# Side-chain changes in a minibinder against a DUF86 domain-containing protein

Target, a DUF86 domain-containing protein from unclassified Candidatus Bathyarchaeota: MVAPSFDEIKEIVELRLNQTHELLEEFEYDLKKCAPDEFYSFLLGDKIANKRVTIRDILGSEYMMLHVVVELSEFIKMGIEIGDKTVSGSLPEKTYEAHLKAADFELGYALLLEDYYWMKHRLAYLGEMIESDEALPESLRSVAVKIVDSFKQYKDY

Starting binder: FKMGIATGAFRLPLRAAKKLLKKGYITEDQLQQLKDLYARTRNAPEVFQLLREKHKVSFEQVKEVVR

Here is the predicted structure of the unmutated complex.
């Protein structure tokens, strides 16, 4: 499937980013923002483990938007340039750390909304990453396990 | 590597609780109990359960301050 151009979706990208930025600032997350075109370019690049998720799927989910925005904010804090080479051009230790921080924040937000179906789905994803993802750095395996364990009561909901 | 994570995720129930205090849905004593529990456990689900189950803050009240 061919991804839409940035010009085609610019307004919805800006709207979803603004909504997500306001949410994160309301919760006092130390947010670093990238430009909407940088956000779009990141979504065109290689993904950490979610290769089938489309740009429209991300824009249509407040949880996925929250995850991506937190992940990008953590990359900016690490001094990493945002674009279509961010993931492929960065050390796995950095990309997975940002990914896990975003997943933890995402699960916490889903918990506040009592969205147990979403939490079950995302906990299963993280469990599979821990078990089978050879790119997950060993130094971060315990972090991933701790995140899953802190939400474990929702794995079978 | 040490997981000294001061992310928003581990504190989201506390930040929601601060907004609930401002709305008058919980007391300062109840907020302090949530803070003390978080300091001991560093576990957002346990803090959320205290908020919802023991302090009896409804889902609708939480949603009001989350959105």
């Amino acid at each position: 499937m061919v991804a839409p151009s940035f010009d085609e979706i610019k307004e919805i990208v800006e709207l979803r980013l603004n909504q997500t930025h306001e949410l994160l600032e309301e919760f006092e997350y130390d947010l670093k923002k990238c430009a909407p075109d940088e956000f779009y370019s990141f979504l065109l690049g290689d993904k950490i483990a979610n290769k089938r998720v489309t740009i429209r799927d991300i824009l249509g989910s407040e949880y996925m938007m929250l995850h991506v925005v937190v992940e990008l904010s953590e990359f900016i804090k690490m001094g990493i340039e945002i674009g279509d080479k961010t993931v492929s051009g960065s050390l796995p230790e950095k990309t997975y750390e940002a990914h896990l921080k975003a997943a933890d924040f995402e699960l916490g937000y889903a918990l506040l909304l009592e969205d147990y179906y979403w939490m079950k789905h995302r906990l299963a994803y993280l469990g599979e990453m821990i078990e089978s993802d050879e790119a997950l750095p060993e130094s971060l395996r315990s972090v991933a396990v701790k995140i899953v364990d802190s939400f474990k009561q929702y794995k079978d909901y | 590597f040490k997981m000294g994570i001061a992310t928003g995720a581990f504190r989201l129930p506390l930040r929601a609780a601060k907004k609930l205090l401002k709305k008058g849905y919980i007391t300062e004593d109840q907020l302090q109990q949530l803070k003390d529990l978080y300091a001991r456990t560093r576990n957002a689900p346990e803090v959320f359960q205290l908020l919802r189950e023991k302090h009896k803050v409804s889902f609708e009240q939480v949603k009001e301050v989350v959105r």

All structures and binding effects here are computed predictions, not measurements.

1. Problem: The starting binder is the first parent, the design to beat. Its F48, in helix 3, rests against target L111, L112 and E114. What does F48Q do? Solution: It is predicted to weaken binding greatly, and no reliable complex emerges. Polar glutamine is probably a poor substitute for a ring covering leucines.

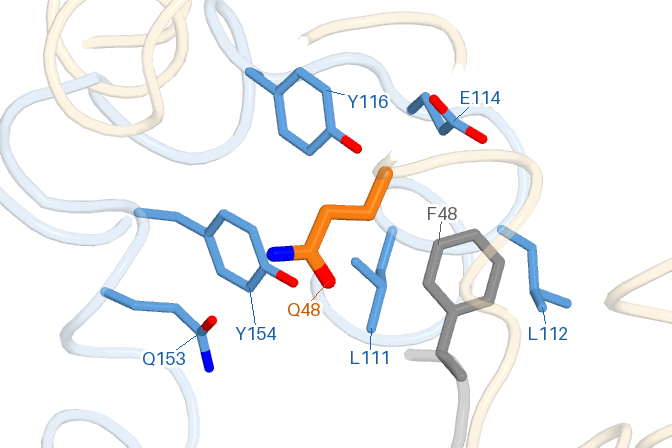
F48Q overlaid on the parent's pose near target L111, L112 and E114, with the old side chain gray, the new one orange and target residues blue. Here and below, any dashes link polar atoms that lie close in one sampled model; a bond that most other predictions lack is treated as absent in the text.

2. Problem: In binder helix 1, F10 grazes target D104, while K19 forms a salt bridge with target E26. How does a mutant with F10K and K19H fare? Solution: The predicted loss is large, with no dependable pose. Histidine, shorter and mostly neutral, may give up the salt bridge, although F10K could also contribute.

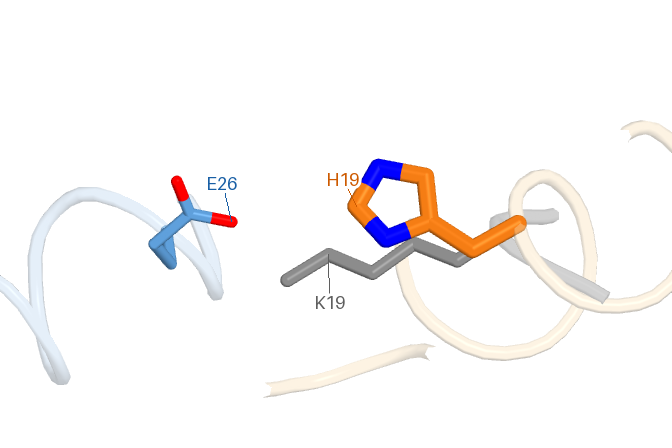
K19H overlaid on the parent's pose beside target E26.

3. Problem: Binder R15 lies against target F27 and E28, hydrogen bonding to the former's backbone and pairing with the latter's charge. Binder P45, in helix 3, meets target L111, F151 and Y154. What follows from R15Q with P45T? Solution: The pair is predicted to impair binding severely, leaving the binder's placement uncertain. Threonine may fit the hydrophobic patch less well than proline, but the two effects cannot be separated.

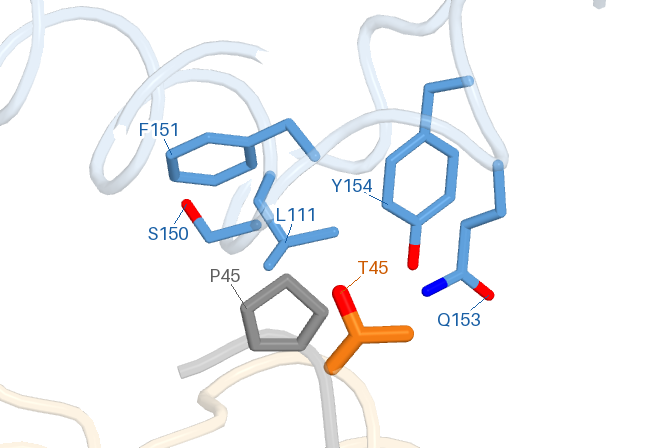
P45T overlaid on the parent's pose near target L111, F151 and Y154.

4. Problem: V66, in binder helix 4, nestles among target F27, Y109, L112 and L113. What happens with V66F? Solution: A large predicted loss follows, and the mutant finds no convincing pose. A site that suits compact valine probably lacks room for a phenyl ring.

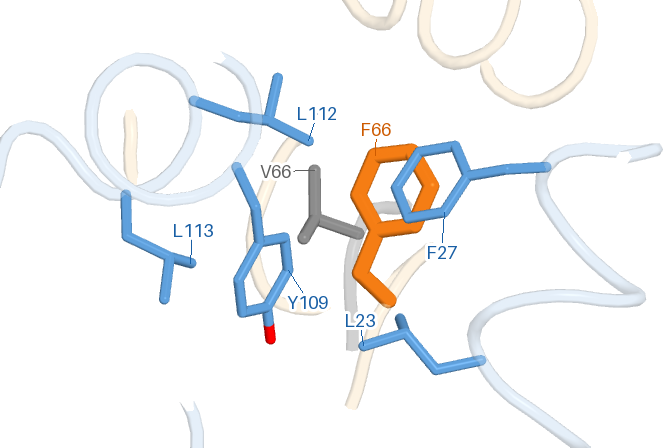
V66F among target F27, Y109, L112 and L113.

5. Problem: Binder K19 leans on target E26 and pairs with its charge. What does K19G do alone? Solution: It is predicted to weaken binding sharply, and no trustworthy complex results. Glycine cannot make the salt bridge and may also loosen helix 1.

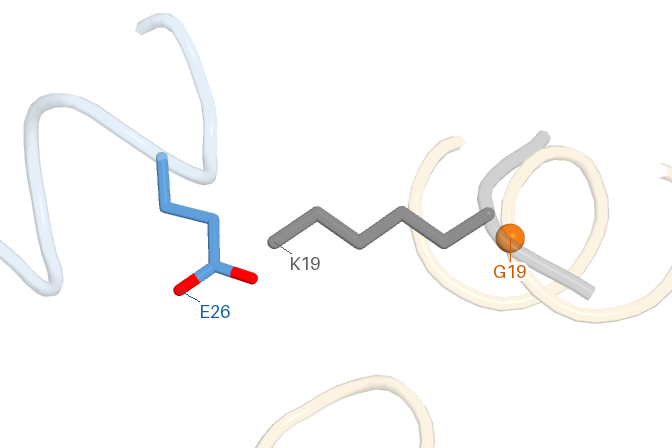
K19G beside target E26.

6. Problem: Binder loop residue F1 touches target L140 and V143, and binder P45 sits against target L111, F151 and Y154. What is the effect of F1I with P45W? Solution: The predicted loss is severe, and the binding arrangement is unresolved. Tryptophan may overcrowd proline's site, though the change at position 1 could share the blame.

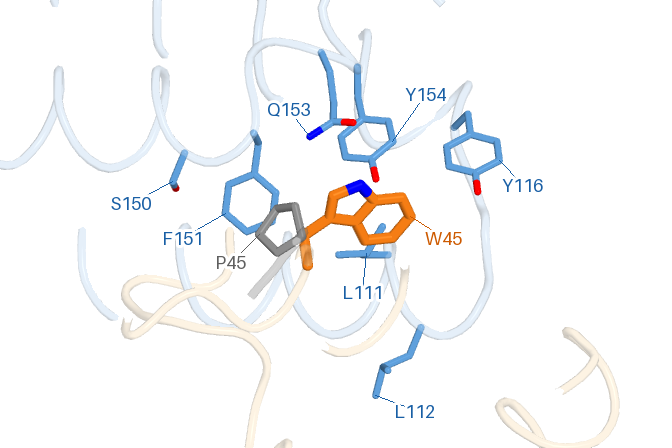
P45W overlaid on the parent's pose near target L111, F151 and Y154.

7. Problem: R15, in binder helix 1, contacts target F27 and E28 through packing, a hydrogen bond and a salt bridge. How does R15M compare? Solution: It is predicted to improve binding, and this mutant becomes the parent. Methionine still lies against both residues without either polar link, suggesting that flexible, nonpolar packing matters more here than charge.

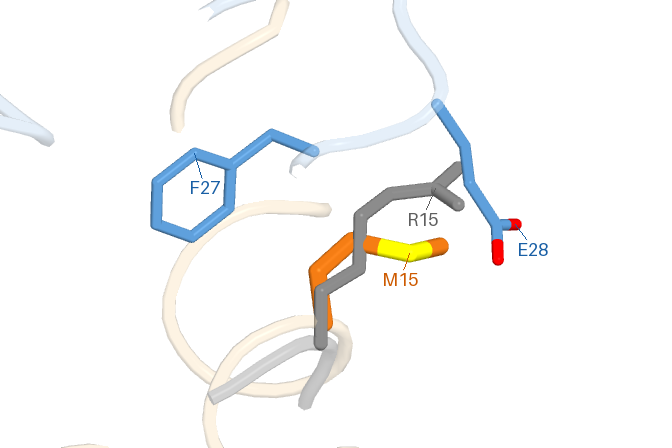
R15M beside target F27 and E28.

8. Problem: Binder M15 rests on target F27 and E28, while binder loop residue N43 hydrogen bonds to the backbone of target S150. What comes of M15W with N43H? Solution: Together they are predicted to impair binding greatly, with no credible pose. Tryptophan may be too bulky, or histidine may disrupt the loop's hydrogen bond.

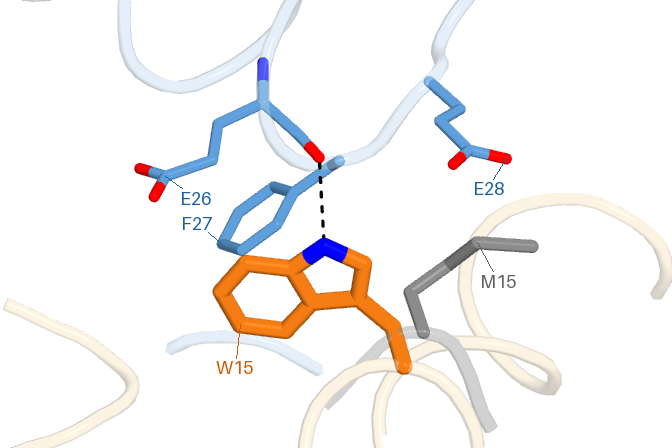
M15W near target E26, F27 and E28.

9. Problem: R11, in binder helix 1, has no consistent target contact, and binder F48 covers target L111, L112 and E114. What do R11Y and F48Y bring? Solution: They bring a predicted gain, and both pass into the parent. Y48 keeps the ring's packing and adds a hydrogen bond to target E114, while Y11 brushes target F27 and E28. The new bond is a plausible cause, but neither change is tested alone.

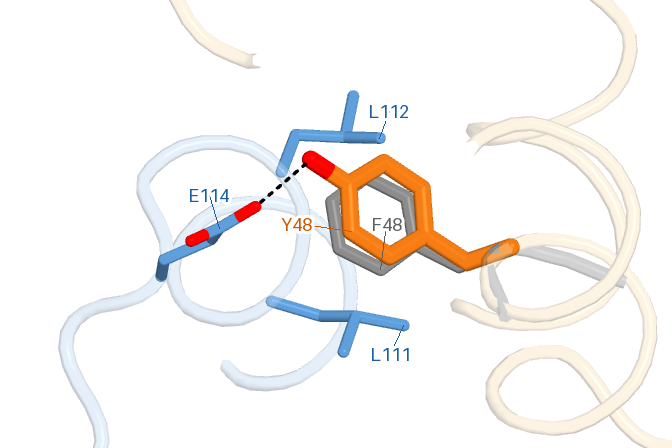
F48Y against target L111, L112 and E114.

10. Problem: A44, in binder helix 3, only just reaches target L111. Does A44L help or hurt? Solution: It is predicted to weaken binding substantially. Leucine merely skims target L111 and F151, and binder P45 gains contact with target S150. These contacts do not explain the loss.

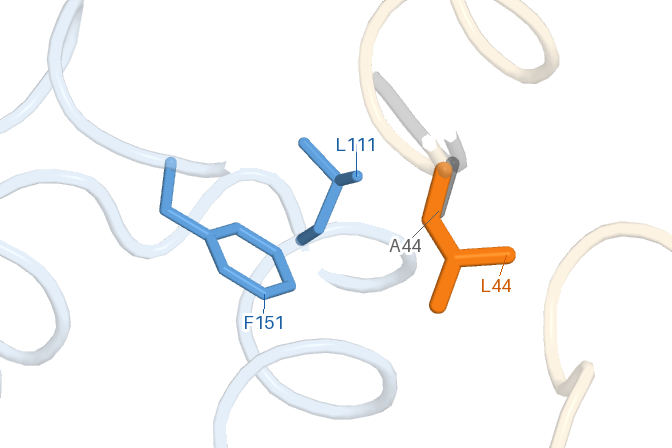
A44L near target L111 and F151.

11. Problem: Binder loop residue M3 lightly touches target E97 and V143. A9, in binder helix 1, meets target F151 and hydrogen bonds through its backbone to target D104. What about M3F with A9L? Solution: The result is a predicted loss. F3 settles against target V143 and K146, and binder P45 reaches target S150, but L9 holds no stable contact. Leucine may be too large for alanine's close approach, though its effect is not isolated.

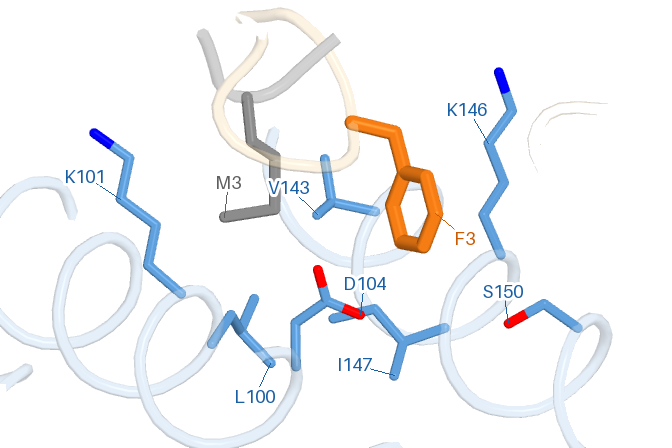
M3F near target V143 and K146.

12. Problem: F59, in binder helix 4, lies against target L113 and E114. What does F59Y do? Solution: It is predicted to impair binding. Tyrosine retains the packing and hydrogen bonds to the backbone of target L113. Binder R67 loses its contact with that leucine, while binder P45 gains one with target S150. The new bond may not repay the cost of taking a hydroxyl out of water.

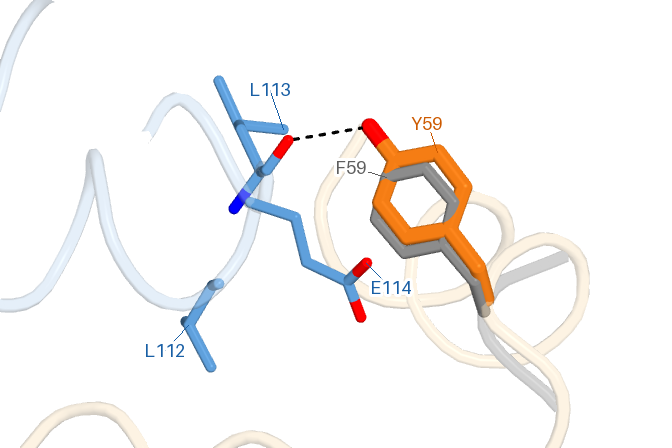
F59Y beside target L113 and E114.

13. Problem: Binder A9 contacts target D104 and F151, and binder A44 grazes target L111. How do A9R and A44K fare together? Solution: They are predicted to weaken binding. K44 forms a salt bridge with target D104 and touches target F151, and binder K19 reaches target F27. However, R9 has no lasting contact, and binder P45 leaves target L111. The lost contacts may outweigh the new ones.

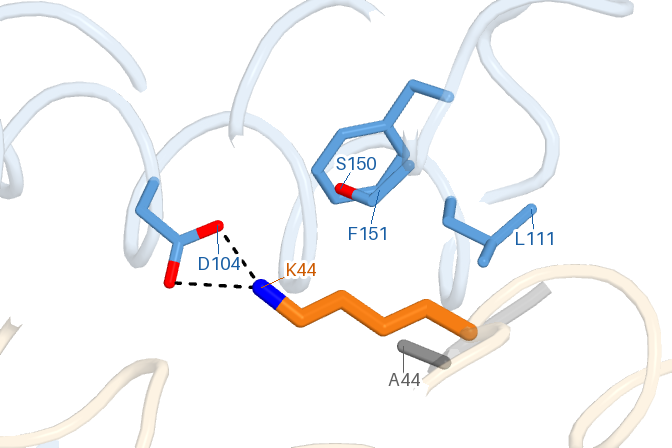
A44K near target D104, L111 and F151.

14. Problem: Binder M3 makes glancing contact with target E97 and V143. What is the effect of M3S? Solution: Predicted binding is essentially unchanged, so the parent stays. Serine has no persistent partner, and binder P45 picks up target S150. Methionine apparently contributes little in this parent.

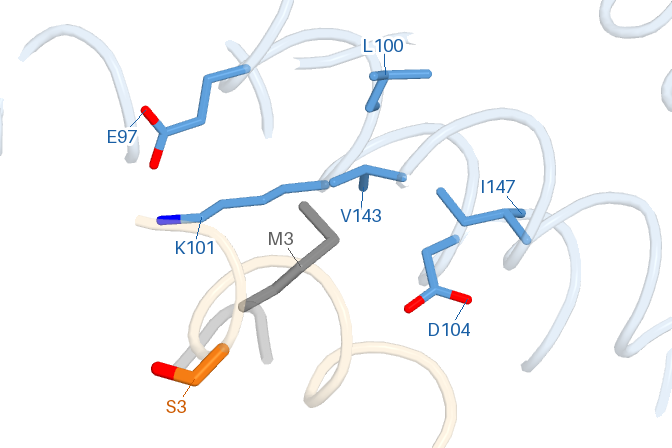
M3S near target E97 and V143.

15. Problem: L12, in binder helix 1, sits among target F27, F105, G108 and Y109. What happens with L12Q? Solution: The predicted loss is large, and the mutant cannot be placed reliably. Glutamine's amide probably finds too few polar partners in this aromatic pocket.

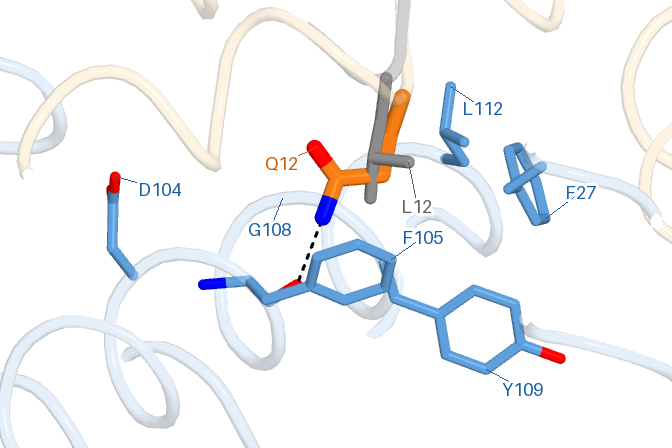
L12Q among target F27, F105, G108 and Y109.

16. Problem: Binder loop residue A6 makes no regular contact with the target. What does A6I do? Solution: The change is predicted to be roughly neutral and is not kept. Isoleucine also fails to engage the target, so its extra surface presumably goes unused.

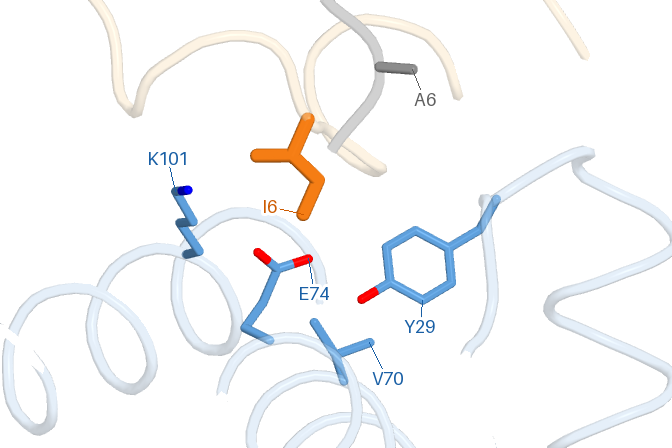
A6I with target Y29, V70, E74 and K101.

17. Problem: P13, in binder helix 1, brushes target L112. How does P13I fare? Solution: It is predicted to strengthen binding greatly and is kept. Isoleucine packs against target L112. In the binder's nearby loop, I5 gains target E97 and L100, and A6 gains target I147, although binder L12 loses target G108. Replacing proline probably steadies the helix and repositions the loop, besides adding hydrophobic contact.

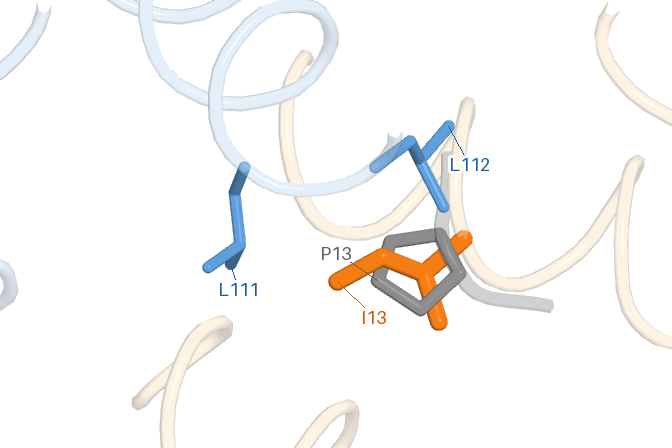
P13I beside target L111 and L112.

The best design overall carries R11Y, P13I, R15M and F48Y, a large predicted gain over the start, with a confidently modelled interface.

Final binder: FKMGIATGAFYLILMAAKKLLKKGYITEDQLQQLKDLYARTRNAPEVYQLLREKHKVSFEQVKEVVR

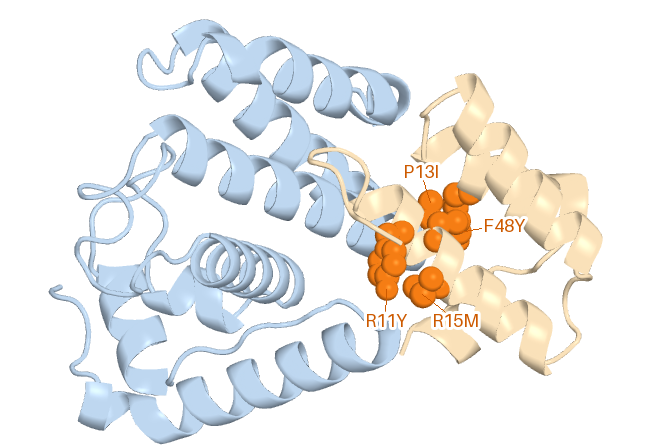
The whole final complex, with the target pale blue, the binder pale orange and the side chains that differ from the start as orange spheres.

What does this target want from a binder? The predictions favor well-fitted hydrophobic side chains over target F27, F105, Y109 and L112: leucine at binder position 12, isoleucine in place of proline at 13, flexible methionine at 15 and compact valine at 66. Near target F151, they favor keeping binder A9 and P45, although both are only changed in pairs. In the final model, the backbone of binder residues 7 to 9 hydrogen bonds to target D104, and binder I5 and A6 extend the packing.

Along target L111 to E114, the predictions favor aromatic rings: phenylalanine at binder position 59 and tyrosine at 48, the latter tested only alongside Y11. They also favor lysine at binder position 19, opposite target E26. Binder R52 pairs similarly with target E114, but its contribution is untested.

The predictions disfavor glutamine at binder positions 12 and 48, glycine at 19, a bulky ring at 66, leucine at 44 and an added hydroxyl at 59. An extra hydrogen bond or salt bridge does not by itself ensure a predicted gain, particularly when existing packing is lost.